# Mutations at the interface of a minibinder and a bacterial cytoplasmic protein

The binder covers a long, mostly helical surface of a bacterial cytoplasmic protein, where aliphatic and aromatic side chains lie among charged and polar ones. It is a 73-residue minibinder that meets this surface with two helices. All structures and binding effects described here are computed, and none has been measured.

Target sequence: MAPMDSSSAAFIKEYQERFEKKLKESEIDLLEHWKGQLEKIESSRPDSIASLQLQIRKITDMMGNRIKVLKKG

Starting binder: SEEMKALLKLLLRAILKAMKINADSQVSAVEKMAAAVAGNPEAKEQYYKIKQRIKESFEEMKKEIEEIIEELN

Predicted structure:
Amino acid sequence: MAPMDSSSAAFIKEYQERFEKKLKESEIDLLEHWKGQLEKIESSRPDSIASLQLQIRKITDMMGNRIKVLKKG
Amino acid sequence: SEEMKALLKLLLRAILKAMKINADSQVSAVEKMAAAVAGNPEAKEQYYKIKQRIKESFEEMKKEIEEIIEELN
């Protein structure tokens, strides 16, 4: 298998990195949307169960942590 | 309440489905990019690594969401 010339290799690698970065940004946008919807539910504080509020907070924390991981990568 | 738990489970399943649709779309886009560089095995291999990272990222999130759904029971 012949090696790829260095100019083409550098271009392809840079394009692949930008491509993957855009994919991560798309996932982050989706997670931020759903995190916002869940925060609205939490802030409405229905008249019933504290345990449900805790479960919503767990979901919000998970999404926030995943957003942090994706932004670092 | 049981009614609130059922609603939260439905919401979590809907979020998971939306994130799966996004992950599947990204995998398809990566497969197209890999096909476009079929004569360059090194570049093709890098796209397959990106595809694998997308799949692993989604499976990790799916597992976390499914655990939260199970805890609501």
């Amino acid at each position: 298998m012949a090696p790829m010339d260095s100019s083409s290799a550098a271009f392809i690698k840079e394009y692949q990195e930008r491509f993957e970065k855009k994919l991560k940004e798309s996932e982050i946008d989706l997670l931020e949307h759903w995190k916002g919807q869940l925060e609205k539910i939490e802030s409405s504080r229905p008249d019933s169960i504290a345990s449900l509020q805790l479960q919503i907070r767990k979901i919000t924390d998970m999404m926030g942590n995943r957003i942090k991981v994706l932004k670092k990568g | 309440s049981e009614e609130m738990k059922a609603l939260l489970k439905l919401l979590l399943r809907a979020i998971l489905k939306a994130m799966k649709i996004n992950a599947d779309s990204q995998v398809s886009a990566v497969e197209k990019m890999a096909a476009a560089v079929a004569g360059n095995p090194e570049a093709k291999e890098q796209y397959y690594k990106i595809k694998q990272r997308i799949k692993e990222s989604f499976e990790e999130m799916k597992k976390e969401i499914e655990e939260i759904i199970e805890e609501l029971n």

Each design is made from the current lead, initially the starting binder, and compared with it. Residues belong to the binder unless identified as the target's.

## Around target Gln16

The design p.Met33Val + p.Gln46Arg is predicted to bind worse. Met33 originally rests against target Tyr15 and Phe19, while Gln46 grazes target Gln16. The shorter valine may give up aromatic packing, but the mutant cannot be placed reliably on the target, so the cause is uncertain.

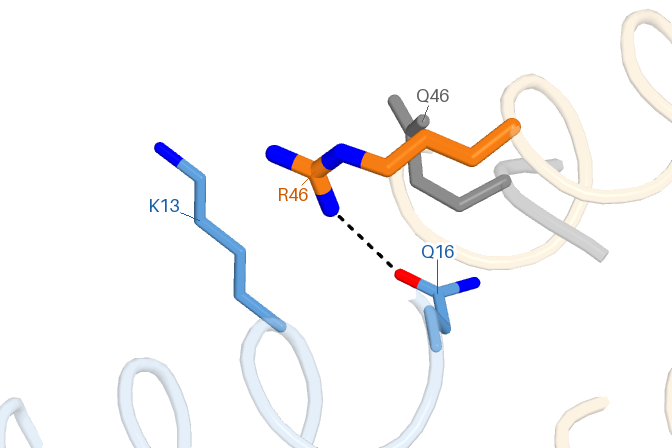
Binder p.Gln46Arg near target Lys13 and Gln16, with the old side chain gray, the new one orange and target residues blue. Only one of the repeated predictions is pictured each time, with dashes for its possible hydrogen bonds; the text follows the consensus of the predictions, so the two can differ.

The mutation p.Gln46Gly is favored by the calculation and gives the new lead. Glycine, like glutamine, only brushes target Gln16. Ile50 gains packing against that residue, while Ile15 loses target Trp34. These contacts do not clearly explain the gain.

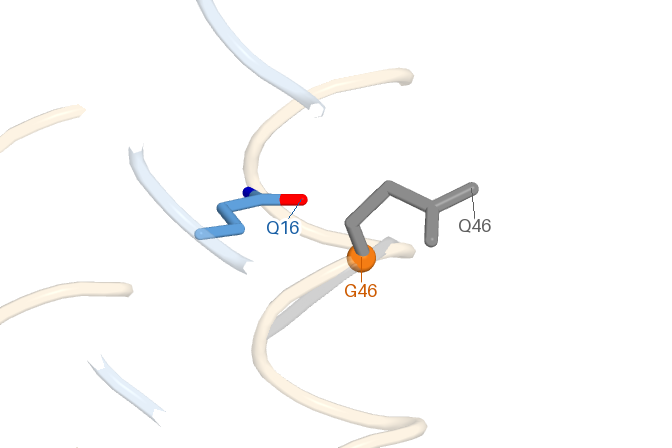
Binder p.Gln46Gly beside target Gln16, with the old binder overlaid on the new pose.

## Helix 1 near target Trp34

With p.Ala14Arg, predicted binding is about the same, and the lead stands. Alanine touches target Met63, whereas arginine lies against target Trp34. The binder shifts, gaining and losing contacts along helix 1 in ways that may cancel.

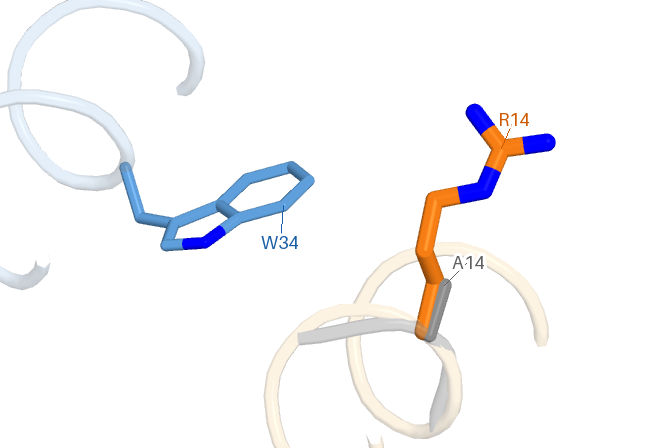
Binder p.Ala14Arg beside target Trp34, with the old binder overlaid on the new pose.

The combination p.Leu7Glu + p.Ala18Asp + p.Ile21Ala is expected to enhance affinity and is carried forward. Position 7 trades packing against target Gln53 and Ile56 for a salt bridge to target Arg45. Where Ala18 touched target Trp34 and Ile67, Asp18 meets target Leu30 and Trp34 and hydrogen-bonds to the latter, whose indole NH suits a carboxylate. Ala21 gives up isoleucine's contacts with target Ile67 and Lys71. The new polar pairs may stabilize the shifted pose, though this design cannot apportion the credit.

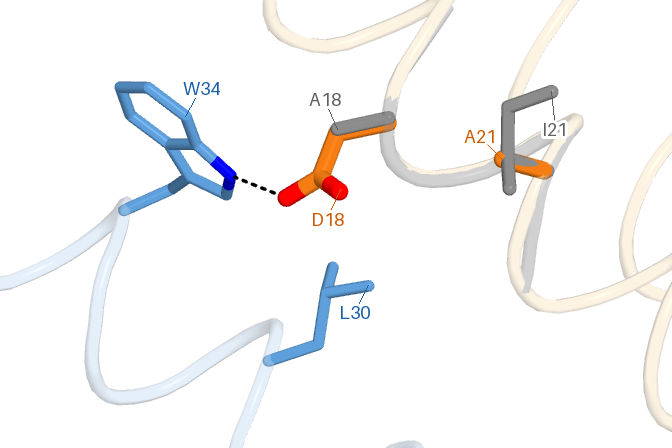
Binder p.Ala18Asp + p.Ile21Ala near target Leu30 and Trp34, with the old binder overlaid on the new pose.

## The middle surface near target Glu27

The pair p.Gln26Lys + p.Met61Trp is predicted to strengthen binding and joins the current lead. Position 26 stays against target Leu23 but exchanges a hydrogen bond to its backbone for a salt bridge with target Glu27. Trp61 keeps methionine's contacts with target Leu31, Met62 and Arg66 and adds target Met63. Charge pairing, the broader ring or both may be responsible.

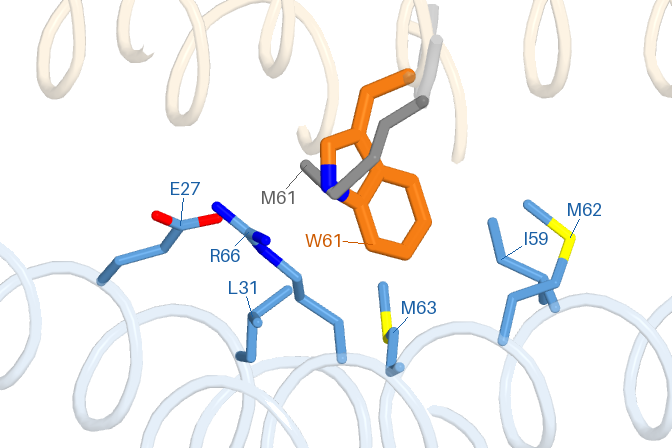
Binder p.Met61Trp among target Glu27, Leu31, Ile59, Met62, Met63 and Arg66.

The calculation is indifferent to p.Leu11Phe + p.Asn22Trp, which is not kept. Phe11 retains target Trp34 and Leu38 and adds target Gln37 and Ile41. Trp22 preserves the hydrogen bond to target Ser26 and contact with target Leu30, while spreading over target Leu23 and Glu27. However, Asp18 and Met19 lose target Leu30 and Lys26 loses its salt bridge, so the added bulk may simply displace other interactions.

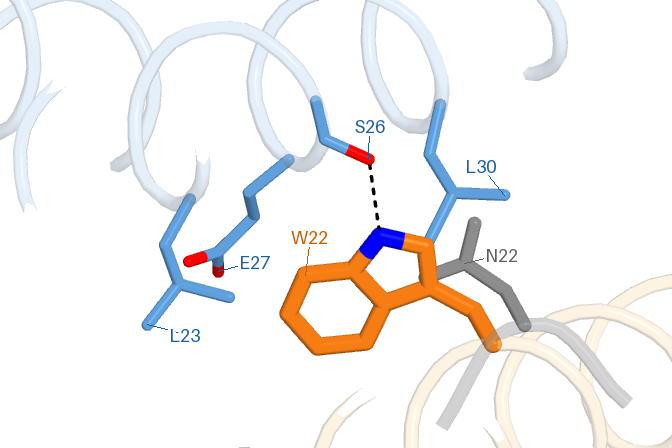
Binder p.Asn22Trp near target Leu23, Ser26, Glu27 and Leu30.

The design p.Leu8Ser + p.Lys26Glu is expected to reduce affinity and is set aside. Leu8 lies against target Ile56, whereas serine only skims target Leu52. Glu26 still touches target Leu23 but cannot form lysine's salt bridge with target Glu27. Either the lost hydrophobic packing or the reversed charge could account for the result.

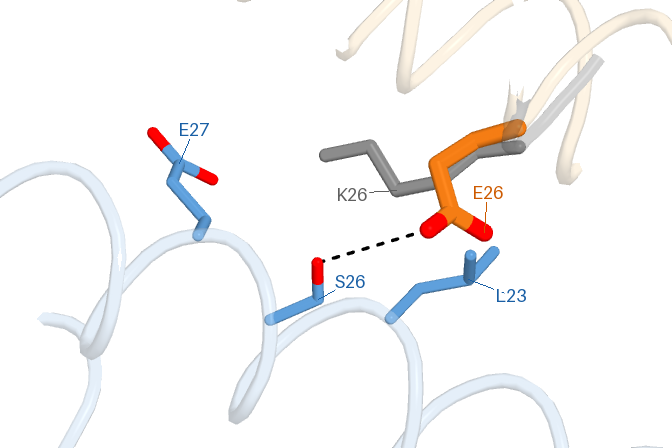
Binder p.Lys26Glu near target Leu23, Ser26 and Glu27.

## Around target Met62 and Trp34

Predicted affinity hardly moves with p.Glu64Gly, and the lead is unchanged. Glutamate rests on target Met62, which glycine scarcely reaches, suggesting that this contact contributes little.

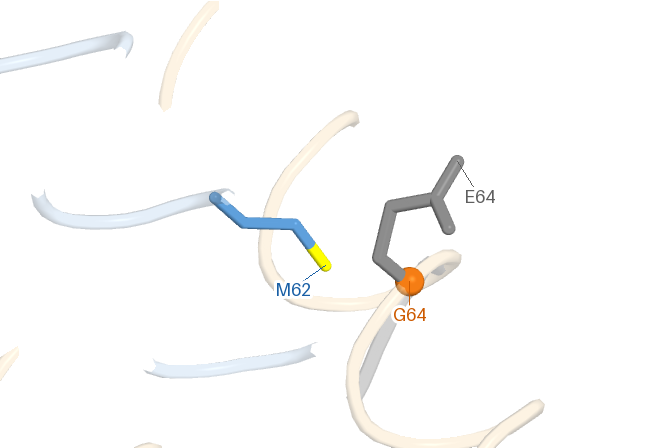
Binder p.Glu64Gly beside target Met62.

The mutation p.Ala14Glu is also neutral in the calculation and is not adopted. Glutamate turns alanine's marginal contact with target Trp34 into packing. Since arginine was neutral in an earlier lead, position 14 appears to tolerate either charge.

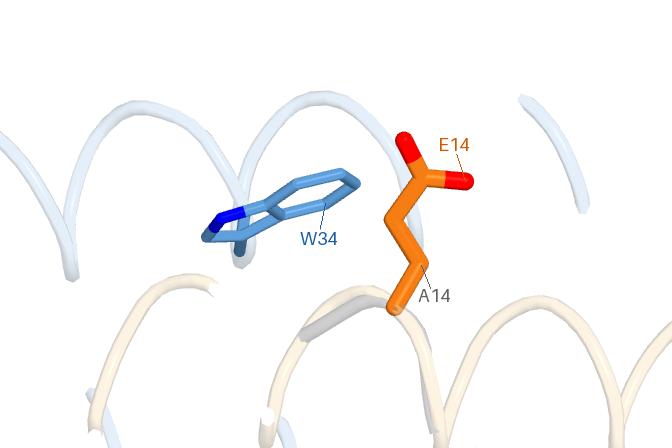
Binder p.Ala14Glu beside target Trp34.

The design p.Glu64Ala is predicted to bind about as well as the current lead, which stays. Alanine touches target Met62 as glutamate does, again suggesting that the carboxylate is dispensable.

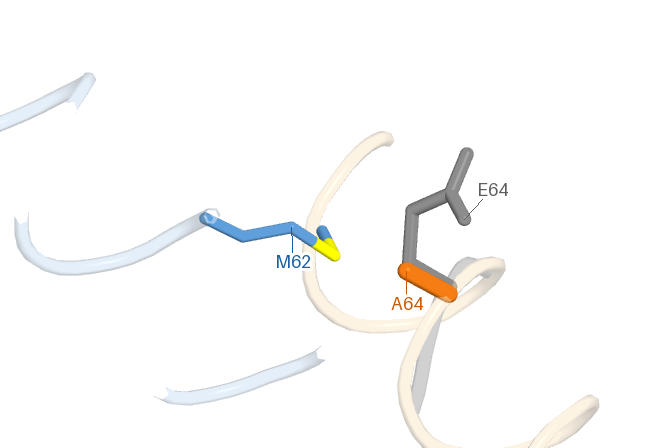
Binder p.Glu64Ala beside target Met62.

The reversion p.Asp18Ala is predicted to weaken binding greatly, so Asp18 remains. Alanine touches target Met63 in place of target Leu30 and Trp34, and the hydrogen bond to the indole disappears. Elsewhere, Leu8, Met19 and Asn22 lose interactions with target Ile56, Leu30 and Ser26, respectively. This single mutation isolates the value of Asp18, whose hydrogen bond plausibly holds helix 1 in register.

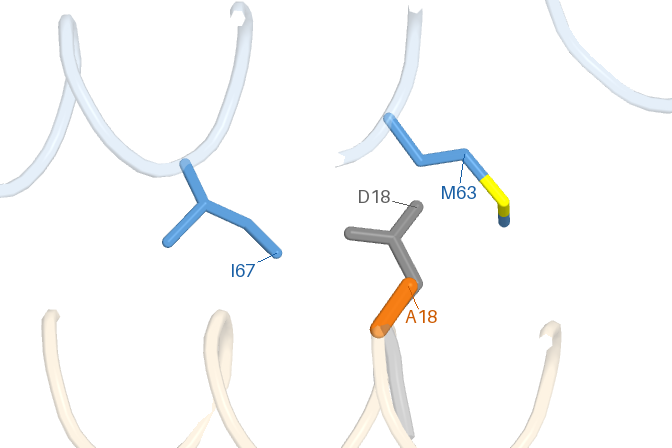
Binder p.Asp18Ala near target Met63 and Ile67, with the old binder overlaid on the new pose.

## The patch around target Phe19

The pair p.Tyr47Ser + p.Ile54Lys is strongly disfavored by the calculation and is dropped. Tyr47 covers target Gln16 and Phe19, while serine makes no lasting contact. Ile54 grazes target Leu23, whereas lysine forms a salt bridge with target Glu27 but sits near the positive target Arg66. Ser57 also loses its hydrogen bond to that arginine. Lost aromatic packing and charge repulsion may both contribute.

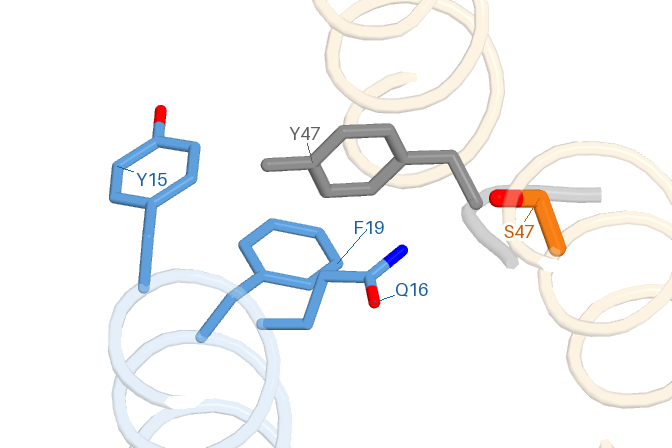
Binder p.Tyr47Ser near target Tyr15, Gln16 and Phe19.

For p.Lys26Ile + p.Val30Leu + p.Ile50Arg, the prediction is weaker binding, and the lead holds. Ile26 keeps target Leu23 but forfeits the salt bridge, and Leu30 meets target Phe19 as valine does. Arg50 replaces packing against target Glu20 with a salt bridge, yet Arg53 loses its own bridge to that glutamate, so the net benefit may be small. Hydrogen bonds from Ala43 to target Gln16 and from Ser57 to target Arg66 also vanish.

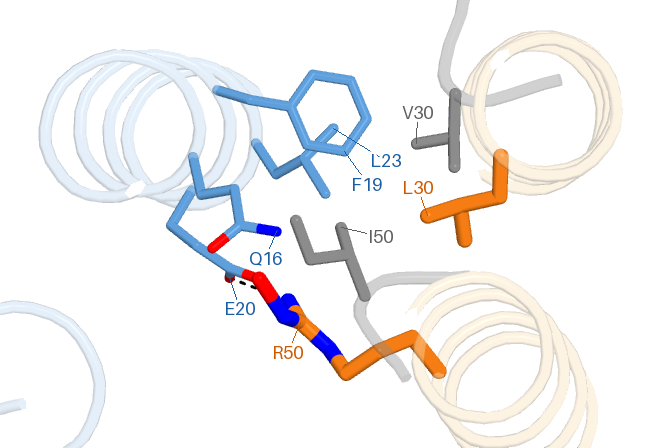
Binder p.Ile50Arg + p.Val30Leu near target Gln16, Phe19, Glu20 and Leu23.

The design p.Val30Met + p.Tyr47Leu is predicted to bind worse and is not retained. Methionine preserves valine's contact with target Phe19, but Leu47 loses that ring and hardly reaches target Gln16. Ser57 again loses its hydrogen bond. Leucine may lack tyrosine's reach and flat face, although an effect of Met30 cannot be excluded.

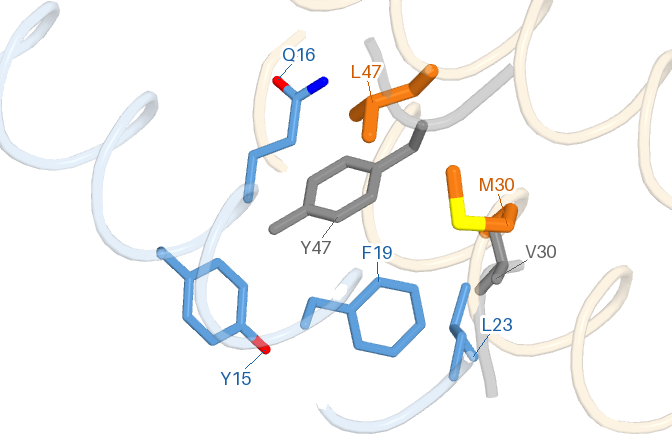
Binder p.Tyr47Leu + p.Val30Met near target Tyr15, Gln16, Phe19 and Leu23.

## Polar contacts along both helices

The combination p.Asp18Met + p.Ile50Thr + p.Glu64Thr is expected to reduce affinity sharply and is discarded. Met18 keeps target Leu30 and Trp34 and adds target Met63 and Ile67, but lacks aspartate's hydrogen bond. Thr50 adds a hydrogen bond to target Glu20, Thr64 leaves target Met62, and Leu8, Leu11 and Met19 each lose packing. The resemblance to p.Asp18Ala points toward position 18, without ruling out the threonines.

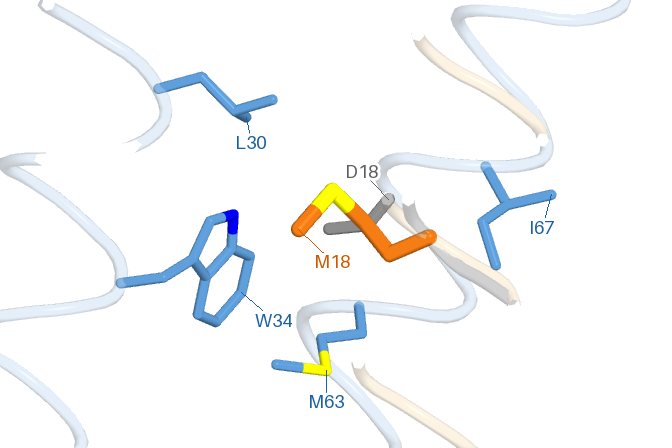
Binder p.Asp18Met among target Leu30, Trp34, Met63 and Ile67, with the old binder overlaid on the new pose.

The pair p.Tyr47Asn + p.Ser57Glu is disfavored by the calculation, leaving the lead in place. Asn47 hydrogen-bonds to target Gln16 but gives up tyrosine's packing there and on target Phe19. Glu57 replaces serine's hydrogen bond to target Arg66 with a salt bridge, while approaching the negative target Glu27. The new polar contacts apparently do not repay the lost ring, the repulsion or both.

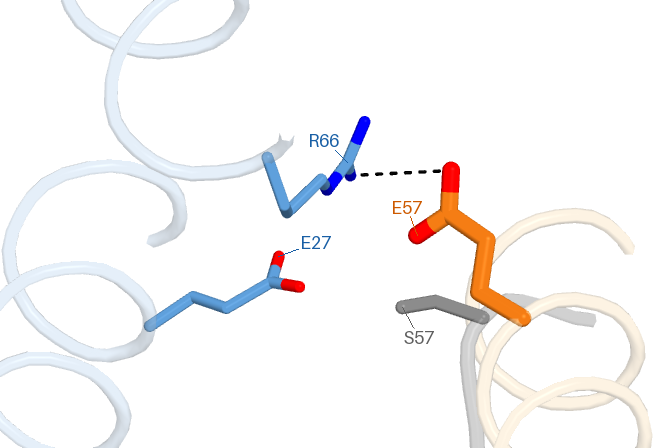
Binder p.Ser57Glu near target Glu27 and Arg66.

With p.Glu71Asn, computed binding is essentially unchanged, and glutamate is kept. Glu71 hydrogen-bonds to target Gln55, which the shorter asparagine only brushes, so this peripheral bond seems to matter little.

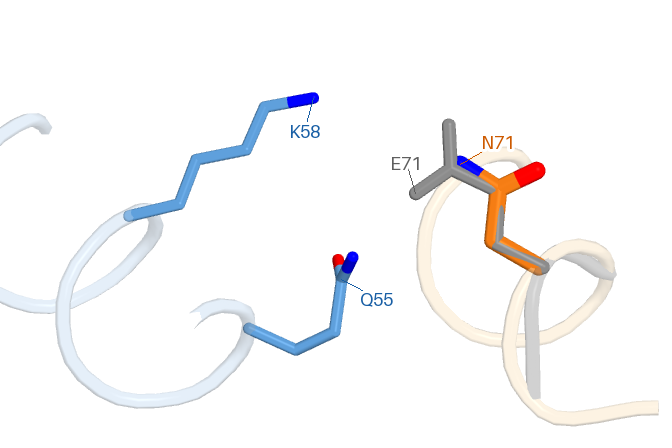
Binder p.Glu71Asn near target Gln55 and Lys58.

## The whole interface

The best design carries p.Leu7Glu + p.Ala18Asp + p.Ile21Ala + p.Gln26Lys + p.Gln46Gly + p.Met61Trp. It is predicted to bind far better than the starting binder, with moderate confidence in the modelled interface.

Final binder: SEEMKAELKLLLRAILKDMKANADSKVSAVEKMAAAVAGNPEAKEGYYKIKQRIKESFEEWKKEIEEIIEELN

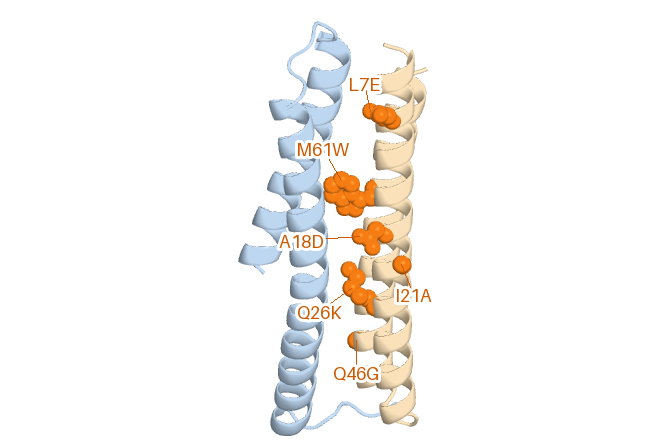
The final complex, with the target pale blue, the binder pale orange and side chains that differ from the start as orange spheres.

The predictions favor a hydrophobic binder face with well-placed polar partners. The clearest preference is for aspartate at position 18, accepting a hydrogen bond from target Trp34. Nearby, Leu8, Leu11, Ile15 and Met19 supply nonpolar packing. Around target Phe19, the favored arrangement has an aromatic Tyr47 alongside Val30 and Met33. Every replacement of Tyr47 is disfavored, though always in company with another mutation. Glycine is preferred to glutamine at position 46 for reasons the contacts leave open.

Glu7 opposite target Arg45, Lys26 opposite target Glu27 and the large Trp61 over target Met62 and Met63 are favored as parts of combinations. The hydrogen bond from the small Ser57 to target Arg66 is missing in several disfavored designs and may be worth preserving. Positions 14, 64 and 71 tolerate the substitutions tried. The calculations argue against nonpolar residues at position 18, smaller nonaromatic ones at 47, and charges at 54 or 57, where attraction to either target Glu27 or target Arg66 comes with likely repulsion from the other.